# Editing an antibody Fv against an FAD-binding domain from Thermotoga maritima

A surface that mixes small hydrophobic side chains with charges and exposed backbone poses an awkward problem: a binder has to cover the greasy parts without leaving polar groups buried and unpaired. Here that surface belonged to the FAD-binding FR-type domain of the dihydroorotate dehydrogenase B (NAD(+)) electron transfer subunit homolog from Thermotoga maritima. All structures and binding changes below came from a prediction model's assessment of each variant, and none was measured.

Target sequence: GGTALNEIVKKVKIAEDVFDFWIHSPSVSKEARPGQFVVIRLHEKGERIPLTVADTKPEEGLFRMVVKVVGKTTHELSLKKEGDTILDVVGPLGNPSEI

Starting Fv: VH: EVQLVESGGGLVQPGGSLRLSCAASGFTFDDFIMNWVRQAPGKGLEWVGEINFGVPPITTHYAESVKGRFTISRDDSKNSLYLQMNSLKTEDTAVYYCARQSHYEGAGYEMDFGLAPWGQGTTVTVSS VL: DIVMTQTPLSLSVTPGQPASISCKSSQSLVFGNVPFFMNWVLQKPGQSPQRLIYEISKRASGVPDRFSGSGSGTDFTLKISRVEAEDVGVYYCMQVLNPKTFGQGTKLEIK

Co-folded model of the target and the binder:
Amino acid sequence: GGTALNEIVKKVKIAEDVFDFWIHSPSVSKEARPGQFVVIRLHEKGERIPLTVADTKPEEGLFRMVVKVVGKTTHELSLKKEGDTILDVVGPLGNPSEI
Amino acid sequence: EVQLVESGGGLVQPGGSLRLSCAASGFTFDDFIMNWVRQAPGKGLEWVGEINFGVPPITTHYAESVKGRFTISRDDSKNSLYLQMNSLKTEDTAVYYCARQSHYEGAGYEMDFGLAPWGQGTTVTVSS
Amino acid sequence: DIVMTQTPLSLSVTPGQPASISCKSSQSLVFGNVPFFMNWVLQKPGQSPQRLIYEISKRASGVPDRFSGSGSGTDFTLKISRVEAEDVGVYYCMQVLNPKTFGQGTKLEIK
Repeated sequence: GGTALNEIVKKVKIAEDVFDFWIHSPSVSKEARPGQFVVIRLHEKGERIPLTVADTKPEEGLFRMVVKVVGKTTHELSLKKEGDTILDVVGPLGNPSEI
Repeated sequence: EVQLVESGGGLVQPGGSLRLSCAASGFTFDDFIMNWVRQAPGKGLEWVGEINFGVPPITTHYAESVKGRFTISRDDSKNSLYLQMNSLKTEDTAVYYCARQSHYEGAGYEMDFGLAPWGQGTTVTVSS
Repeated sequence: DIVMTQTPLSLSVTPGQPASISCKSSQSLVFGNVPFFMNWVLQKPGQSPQRLIYEISKRASGVPDRFSGSGSGTDFTLKISRVEAEDVGVYYCMQVLNPKTFGQGTKLEIK
């Protein structure tokens, strides 16, 4: 397909400062388990922040992040648009949830 | 120890103004969203508003009942949160609490956006 | 604004017996596997509010394991397996999307 790695495929504003993102990352989408997170960086001098993997669609190579604006990097992320890419997405990380 | 201490409450007439302060200690203040919540006598809790930290321009959000009359600000160099209340109404009579919005609690799946800790509160009485 | 509706608004319980409080939200507070936006707050008599449960079901530090939270979508429940005298107070559900809103509160008393 024509979707770039780490591309924001869908962005929905679900509250004033909460955004629902679907990101193209085939490796994350196939490997992520509930309770795990990714570490993202938006630009070369940007900080690295952890964001929970909220859902996956492995057949489409997508994972979901639900992001509340709580700092500098989440604010910058909230300004990105569908079609934009994220410089680094590393994961999945962390221990899977034990229910 | 994380602490929040409110001050500046008092008796004020309708139409008057009052400025509340919240002194923070025990955490990196400028990393956190801060909130004001109030409780009228004998009533439940009502969120008043919040101020984002960190990235200029600093954003604020308010409950509709106070929008245009109340202004939240912060001074990160003094670890202080403020609530400027103008055009006060008798309905604004309440105990006002400051509360820190938690984040980064539990990496990954356990992102926590609740309010903790809360201050002890300061009382505002709006009466003729 | 998201409306949070608690039932019952008042509860009188014999010590040692269970208690259950319901909270319904006017919109879903759950998005995929993320429970971030639903909390329970306790205000004991004469005290400021304190966090009790976050992420629907997670106990805040120092909260006894007799407290448990559950729910999904729009329906949430707080349970106390064996009520003790120190549990008296008003329990609020709270959603933390903007604007934040609380339920009306449930006053727990000991019989």

Numbering runs sequentially along each chain, without an antibody scheme. At the start, heavy-chain I33, F53 and F113 gathered around target V70, while the light chain covered target I14, A15, V18, T52, A54 and V66. Like charges met in two places: heavy-chain E50 near target D17, and light-chain K100 near target K68. Each step was made from, and compared with, the best design so far, called the parent.

## Step 1: heavy-chain H103Y, light-chain K100Y

Heavy-chain H103Y with light-chain K100Y was predicted to weaken binding, so the parent stayed. Heavy-chain Y103 rested more fully on target V70, and the light-chain edit removed the repulsion with target K68. However, hydrogen bonds to target T52 and D17 disappeared while others formed to E16 and V69. This mixed exchange did not clearly explain the loss.

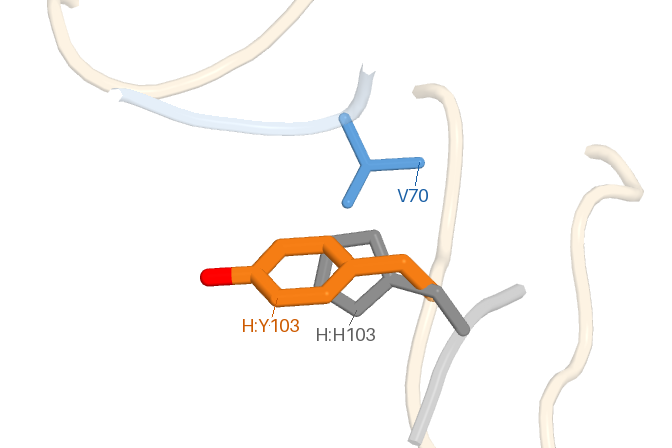
Heavy-chain H103Y beside target V70, with the old side chain gray, the new one orange and the target blue. Each close-up shows one of several predicted models, with close polar atoms joined by dashes; the text counts only contacts that most of the models share.

## Step 2: light-chain N33A, V96S and N98S

Light-chain N33A, V96S and N98S together scored above the parent and were carried forward. Light-chain A33 kept the backbone-to-backbone hydrogen bond with target A54 and added packing against P34, whose nonpolar ring plausibly suited a methyl group. Light-chain S96 drew away from the target, and S98 gave up a hydrogen bond to target D17. The pose also moved, so no single edit could be credited.

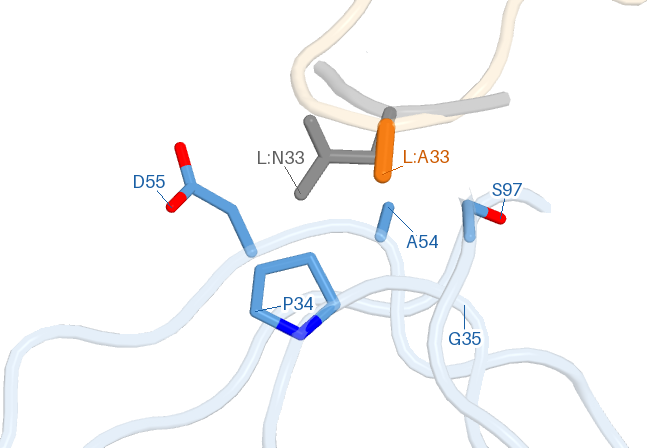
Light-chain N33A with target P34, G35, A54, D55 and S97.

## Step 3: heavy-chain F53L and M111L

Heavy-chain F53L and M111L left predicted binding about the same and were not kept. L53 only grazed target V70, where the phenylalanine had packed, and L111 traded a faint contact with target T52 for faint ones with V66 and K68. In the shifted pose, a backbone hydrogen bond from heavy-chain G54 to target V70 may have compensated.

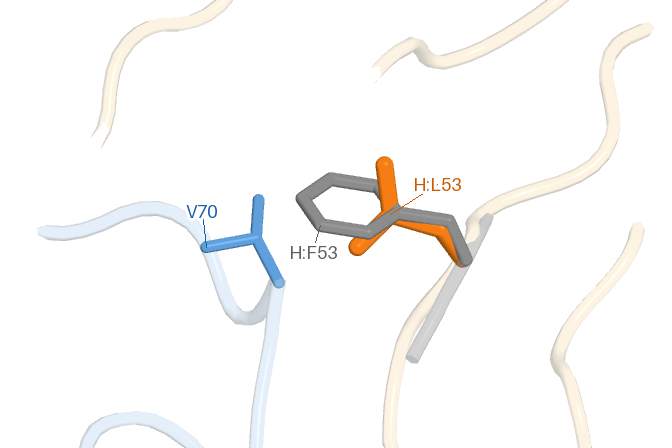
Heavy-chain F53L next to target V70.

## Step 4: heavy-chain F53I and Y109G

Heavy-chain F53I plus Y109G gave a predicted gain and became the parent. I53 held the contact with target V70 using a smaller, branched side chain. G109 lost the tyrosine's packing on target P50 and merely brushed T52. Since no substantial contact was added, reduced crowding or a freer CDR-H3 backbone may have been responsible.

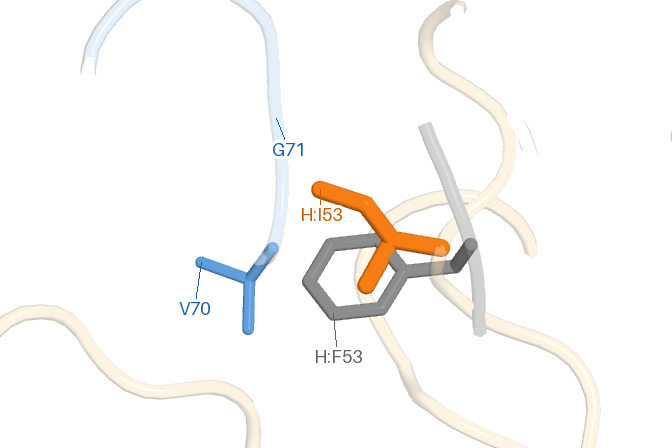
Heavy-chain F53I with target V70 and G71.

## Step 5: heavy-chain M111F and A116D, light-chain V34A

Combining heavy-chain M111F and A116D with light-chain V34A probably diminished predicted binding, and the parent stood. Light-chain V34 had covered target A54 and V66, whereas the shorter alanine lay against T52, as did heavy-chain F111. Heavy-chain D116 stayed off the target. The Fv shifted, gaining a salt bridge from heavy-chain D31 to target K72 but losing CDR-H2 contacts with target V69, V70 and H75.

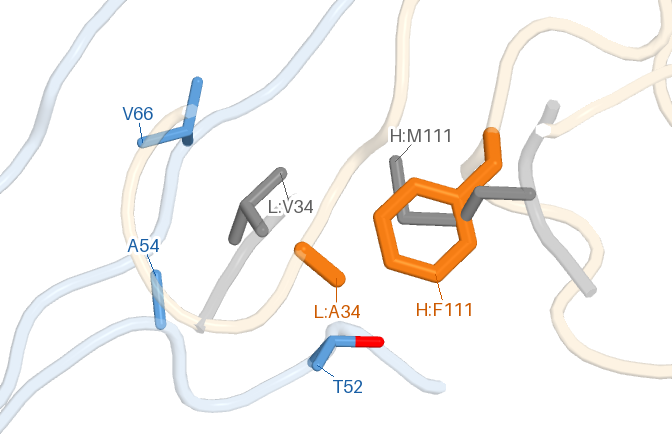
Light-chain V34A and heavy-chain M111F with target T52, A54 and V66.

## Step 6: heavy-chain M111F and A116D

On their own, heavy-chain M111F and A116D were predicted to be tolerated, without displacing the parent. F111 now leaned on target K68, and the CDR-H3 backbone gained hydrogen bonds to target T52. The comparison pointed to light-chain V34A as the likely liability in step 5, perhaps through lost hydrophobic coverage, although that loss was itself uncertain.

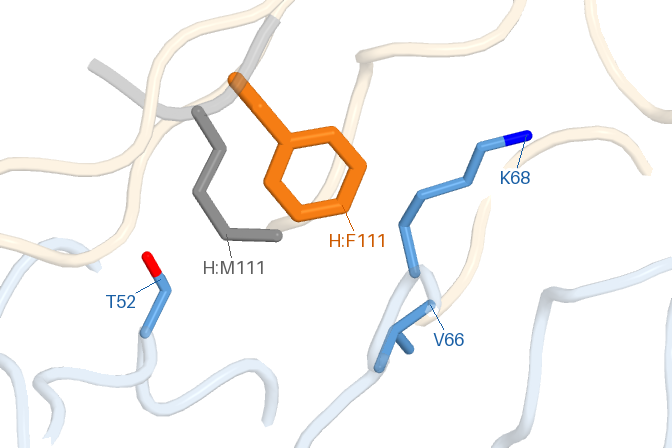
Heavy-chain M111F among target T52, V66 and K68.

## Step 7: heavy-chain N52F, light-chain A33V and P35M

Heavy-chain N52F with light-chain A33V and P35M scored level with the parent, which was retained. Heavy-chain F52 replaced a hydrogen bond to the target V69 backbone with nonpolar contact. Light-chain V33 preserved the backbone bond to target A54, and M35 moved from target I99 onto T52, A54 and V66. The added packing may have been offset as the pose changed and heavy-chain hydrogen bonds to target D17 broke.

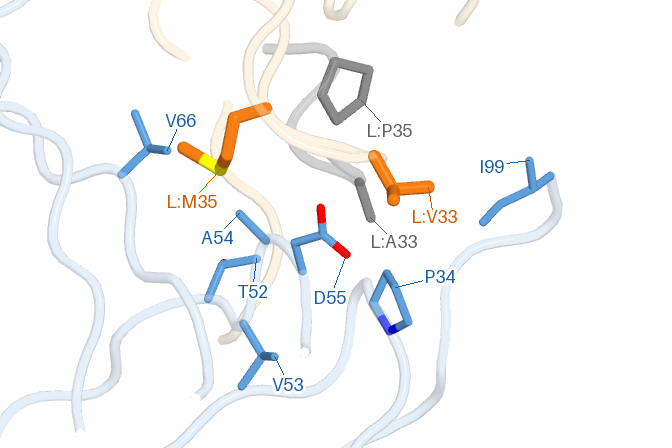
Light-chain A33V and P35M with target residues including P34, T52, A54, V66 and I99.

## Step 8: heavy-chain I53F, light-chain A33D

Heavy-chain I53F and light-chain A33D were predicted to be severely damaging and were discarded. The variant could not be placed reliably, so its contacts were unknown. In the parent, light-chain A33 sat against target P34 and bonded to A54, the neighbor of D55. A carboxylate there might have paid for both lost hydration and repulsion, but the heavy-chain edit could also have contributed.

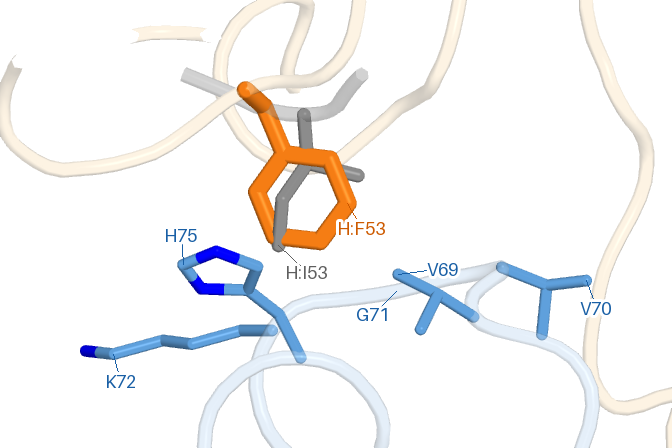
Heavy-chain I53F near target V69, V70, G71, K72 and H75, with the old binder laid onto the new pose.

## Step 9: heavy-chain S102T and Y104G, light-chain A33D

Heavy-chain S102T and Y104G with light-chain A33D scored far below the parent and were dropped. Again no trustworthy pose emerged. The two heavy-chain residues had made little or no target contact, so suspicion fell on A33D, shared with step 8. It was never tested alone, however, and a new glycine could have unsettled CDR-H3.

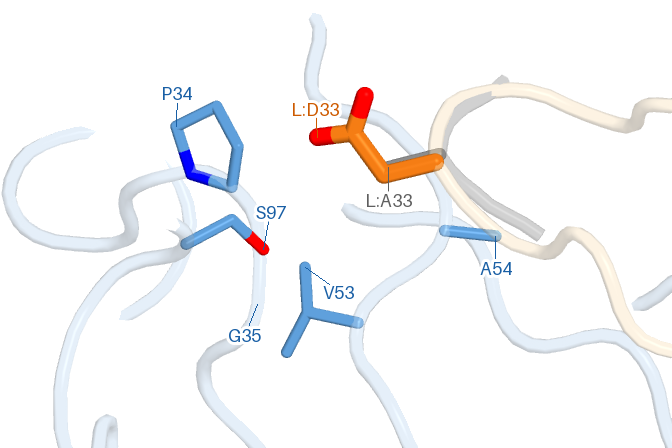
Light-chain A33D with target P34, G35, V53, A54 and S97.

## Step 10: heavy-chain E105W, light-chain F36S and L97W

Heavy-chain E105W with light-chain F36S and L97W brought a large predicted loss, leaving the parent in place. The new pose was too uncertain to interpret. In the parent, light-chain F36 covered target T52 and L97 fitted against target A15 and V18, so serine may have been too small and tryptophan too bulky. Heavy-chain E105 had no consistent target contact at this stage.

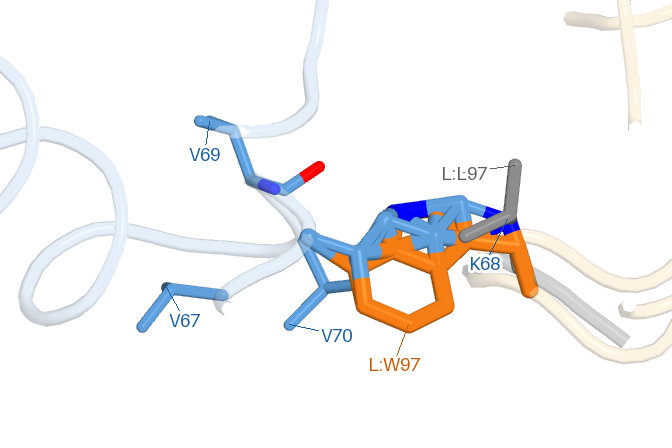
Light-chain L97W near target V67, K68, V69 and V70, with the old binder superposed on the new pose.

## Step 11: heavy-chain G106Q

Heavy-chain G106Q made no appreciable difference to predicted binding and was not adopted. Both glycine and glutamine only skimmed target P50, suggesting room for a neutral side chain but little for it to grip. Light-chain V34 lost its contact with target V66 at no evident cost.

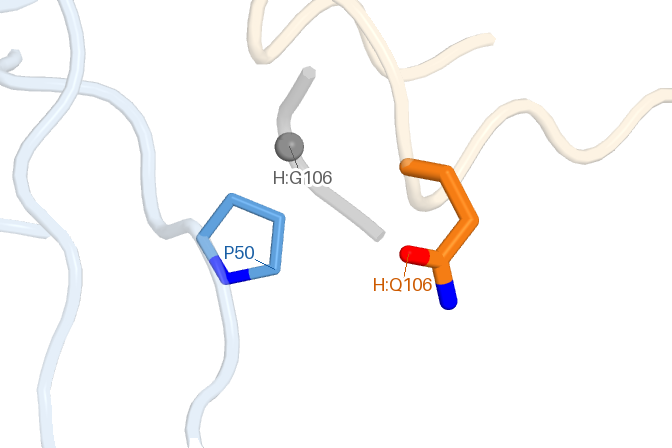
Heavy-chain G106Q beside target P50, with the old binder overlaid on the new pose.

## Step 12: heavy-chain N52M, H103F and Y104W

Heavy-chain N52M, H103F and Y104W were predicted to diminish binding and were set aside. M52 exchanged the hydrogen bond to the target V69 backbone for packing on V69 and D17. F103 spread over target V70 and G71, while W104 found no lasting partner. The pose shifted and heavy-chain T59 lost its hydrogen bond to target D17. Giving that carboxylate a greasy neighbor in place of a polar partner may have been costly.

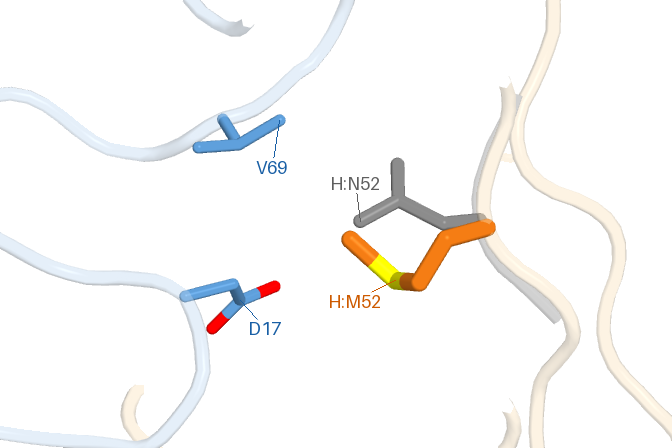
Heavy-chain N52M with target D17 and V69, the old binder laid onto the new pose.

## Step 13: light-chain K100Y

Light-chain K100Y alone was predicted to strengthen binding and was carried forward. The lysine had no steady contact in this parent, and tyrosine only brushed target K68. Elsewhere, heavy-chain Q101 gained a hydrogen bond to K68, and heavy-chain I33 and I53 settled against target V70 and G71. Removing a positive charge may have eased the approach to K68. The loss in step 1 could therefore have reflected heavy-chain H103Y or the different parent.

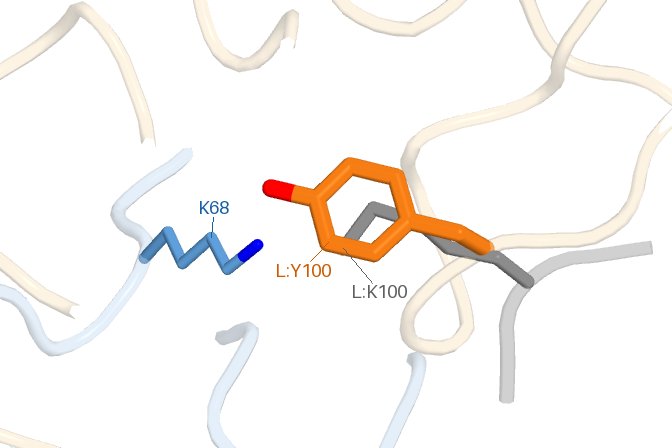
Light-chain K100Y next to target K68.

## Step 14: heavy-chain I53F and E110D

With heavy-chain I53F and E110D, predicted binding fell sharply, and the parent stayed. F53 touched both target V70 and G71, while D110 hardly reached target T52. Meanwhile heavy-chain I33 left target V70, and heavy-chain N52 and Q101 lost their hydrogen bonds to target V69 and K68. The ring may have displaced its neighbors, which would fit steps 4 and 8, though none of these steps isolated position 53.

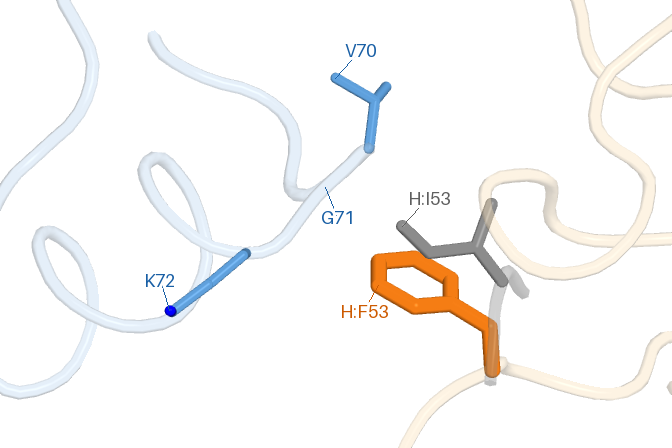
Heavy-chain I53F with target V70, G71 and K72.

## Step 15: heavy-chain G106E

Heavy-chain G106E was predicted to weaken binding greatly and was rejected. Like the glycine, glutamate made only glancing contact with target P50. The main changes were indirect: heavy-chain Y104 moved onto target L51 and V67, heavy-chain H103 left target V70, and the hydrogen bonds to target V69 and K68 broke. Because glutamine had been tolerated, size alone was a poor explanation. The charge, or a less forgiving loop arrangement in the newer parent, seemed likelier.

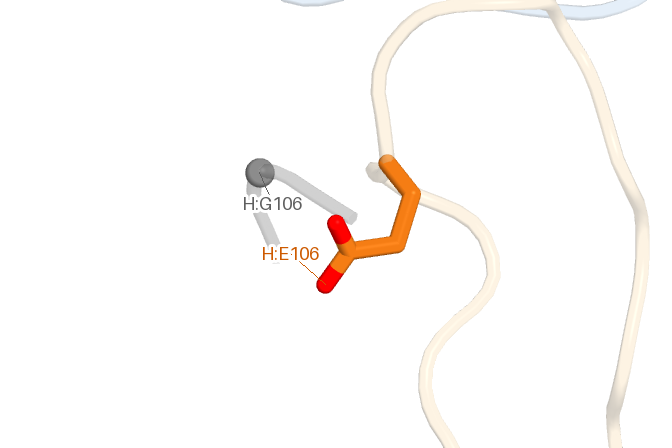
Heavy-chain G106E, with the old binder laid onto the new pose and no target residue near enough to draw.

## Step 16: heavy-chain P56E and M111N

Heavy-chain P56E and M111N scored far below the parent and were not kept. E56 lost the backbone hydrogen bond that proline had made to target H75, and N111 replaced packing on target T52 with a hydrogen bond. Heavy-chain contacts with target K68, V69 and V70 also went. Proline may have held CDR-H2 in shape, and position 111 may have preferred a hydrophobic residue, given that leucine and phenylalanine had been tolerated.

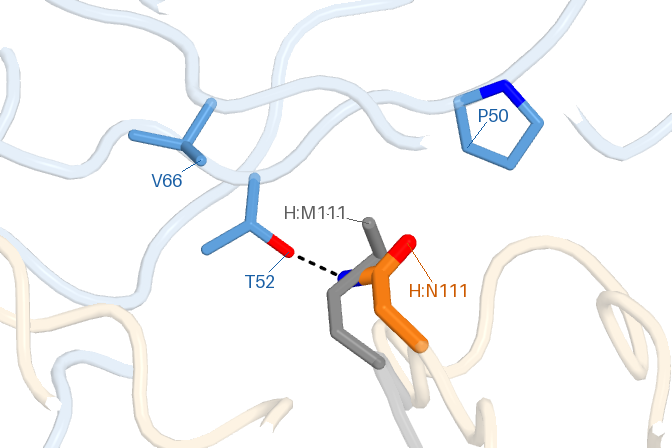
Heavy-chain M111N with target P50, T52 and V66.

## Step 17: heavy-chain I33A, light-chain A33G

Heavy-chain I33A with light-chain A33G was predicted to be roughly neutral, so the parent remained. The heavy-chain alanine no longer reached target V70, but heavy-chain F113 picked up that contact. The light-chain glycine lost target P34 yet kept the backbone bond to A54. The hydrogen bond from heavy-chain Q101 to target K68 also vanished, so its loss alone was unlikely to explain steps 14 to 16.

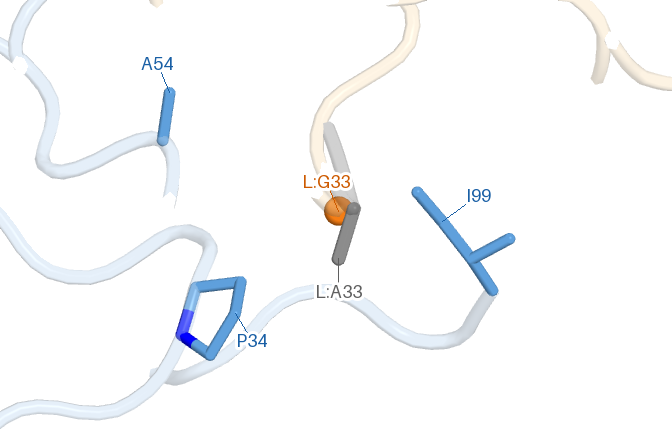
Light-chain A33G with target P34, A54 and I99.

## Step 18: heavy-chain E105Q

Heavy-chain E105Q produced a predicted loss and was not carried forward. In this parent, unlike that of step 10, E105 nestled at the start of a target helix, hydrogen bonding to the backbone from G71 to T74 and to the T73 and T74 side chains. Q105 left that site and lay against target P50. The first turn of a helix exposes NH groups and a partial positive charge, which probably suited a carboxylate better than a neutral amide.

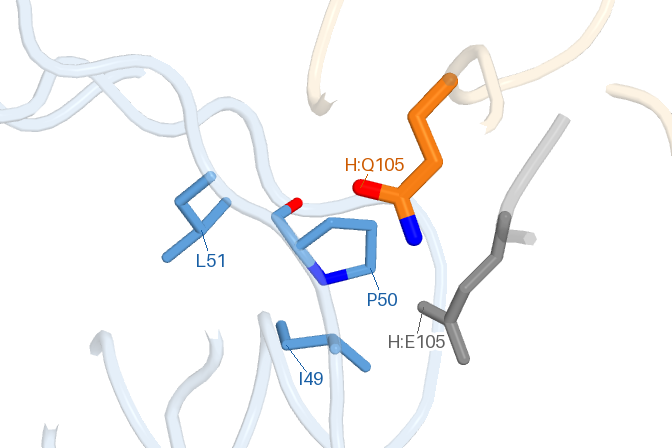
Heavy-chain E105Q near target I49, P50 and L51, with the old binder superposed on the new pose.

## The final design

The best design was the one from step 13, carrying heavy-chain F53I and Y109G and light-chain N33A, V96S, N98S and K100Y. It scored far above the start, with moderate confidence in its predicted interface.

Final Fv: VH: EVQLVESGGGLVQPGGSLRLSCAASGFTFDDFIMNWVRQAPGKGLEWVGEINIGVPPITTHYAESVKGRFTISRDDSKNSLYLQMNSLKTEDTAVYYCARQSHYEGAGGEMDFGLAPWGQGTTVTVSS VL: DIVMTQTPLSLSVTPGQPASISCKSSQSLVFGAVPFFMNWVLQKPGQSPQRLIYEISKRASGVPDRFSGSGSGTDFTLKISRVEAEDVGVYYCMQSLSPYTFGQGTKLEIK

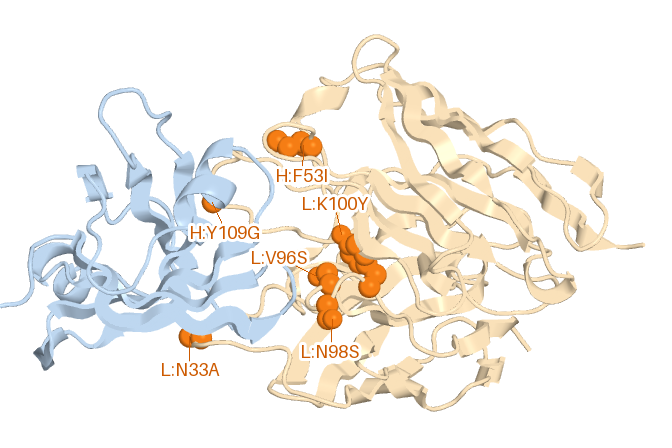
The whole final complex, with the target pale blue, the binder pale orange and side chains that differ from the start as orange spheres.

## What this target wants from a binder

At the start of the target's K72 to H75 helix, the predictions favored a carboxylate, supplied by heavy-chain E105. Around target V69 to G71, they leaned toward isoleucine over phenylalanine at heavy-chain 53, with P56 retained. The hydrogen bond from heavy-chain N52 to the target backbone disappeared in several losses, although one variant managed without it. Near target K68, tyrosine was favored over lysine at light-chain 100 once the earlier edits were in place.

Across the target's strands, the favored design kept hydrophobic side chains: light-chain V34, F36 and F37 and heavy-chain M111 over target T52 and V66, and light-chain L97 against target I14, A15 and V18. Light-chain 33 did best as a small, uncharged residue whose backbone paired with target A54.

The predictions argued against glutamate at heavy-chain 106 and, less directly, against new acids at light-chain 33 and heavy-chain 56. Adding hydrophobic bulk simply to increase packing brought no predicted gain, and it often came with the loss of hydrogen bonds.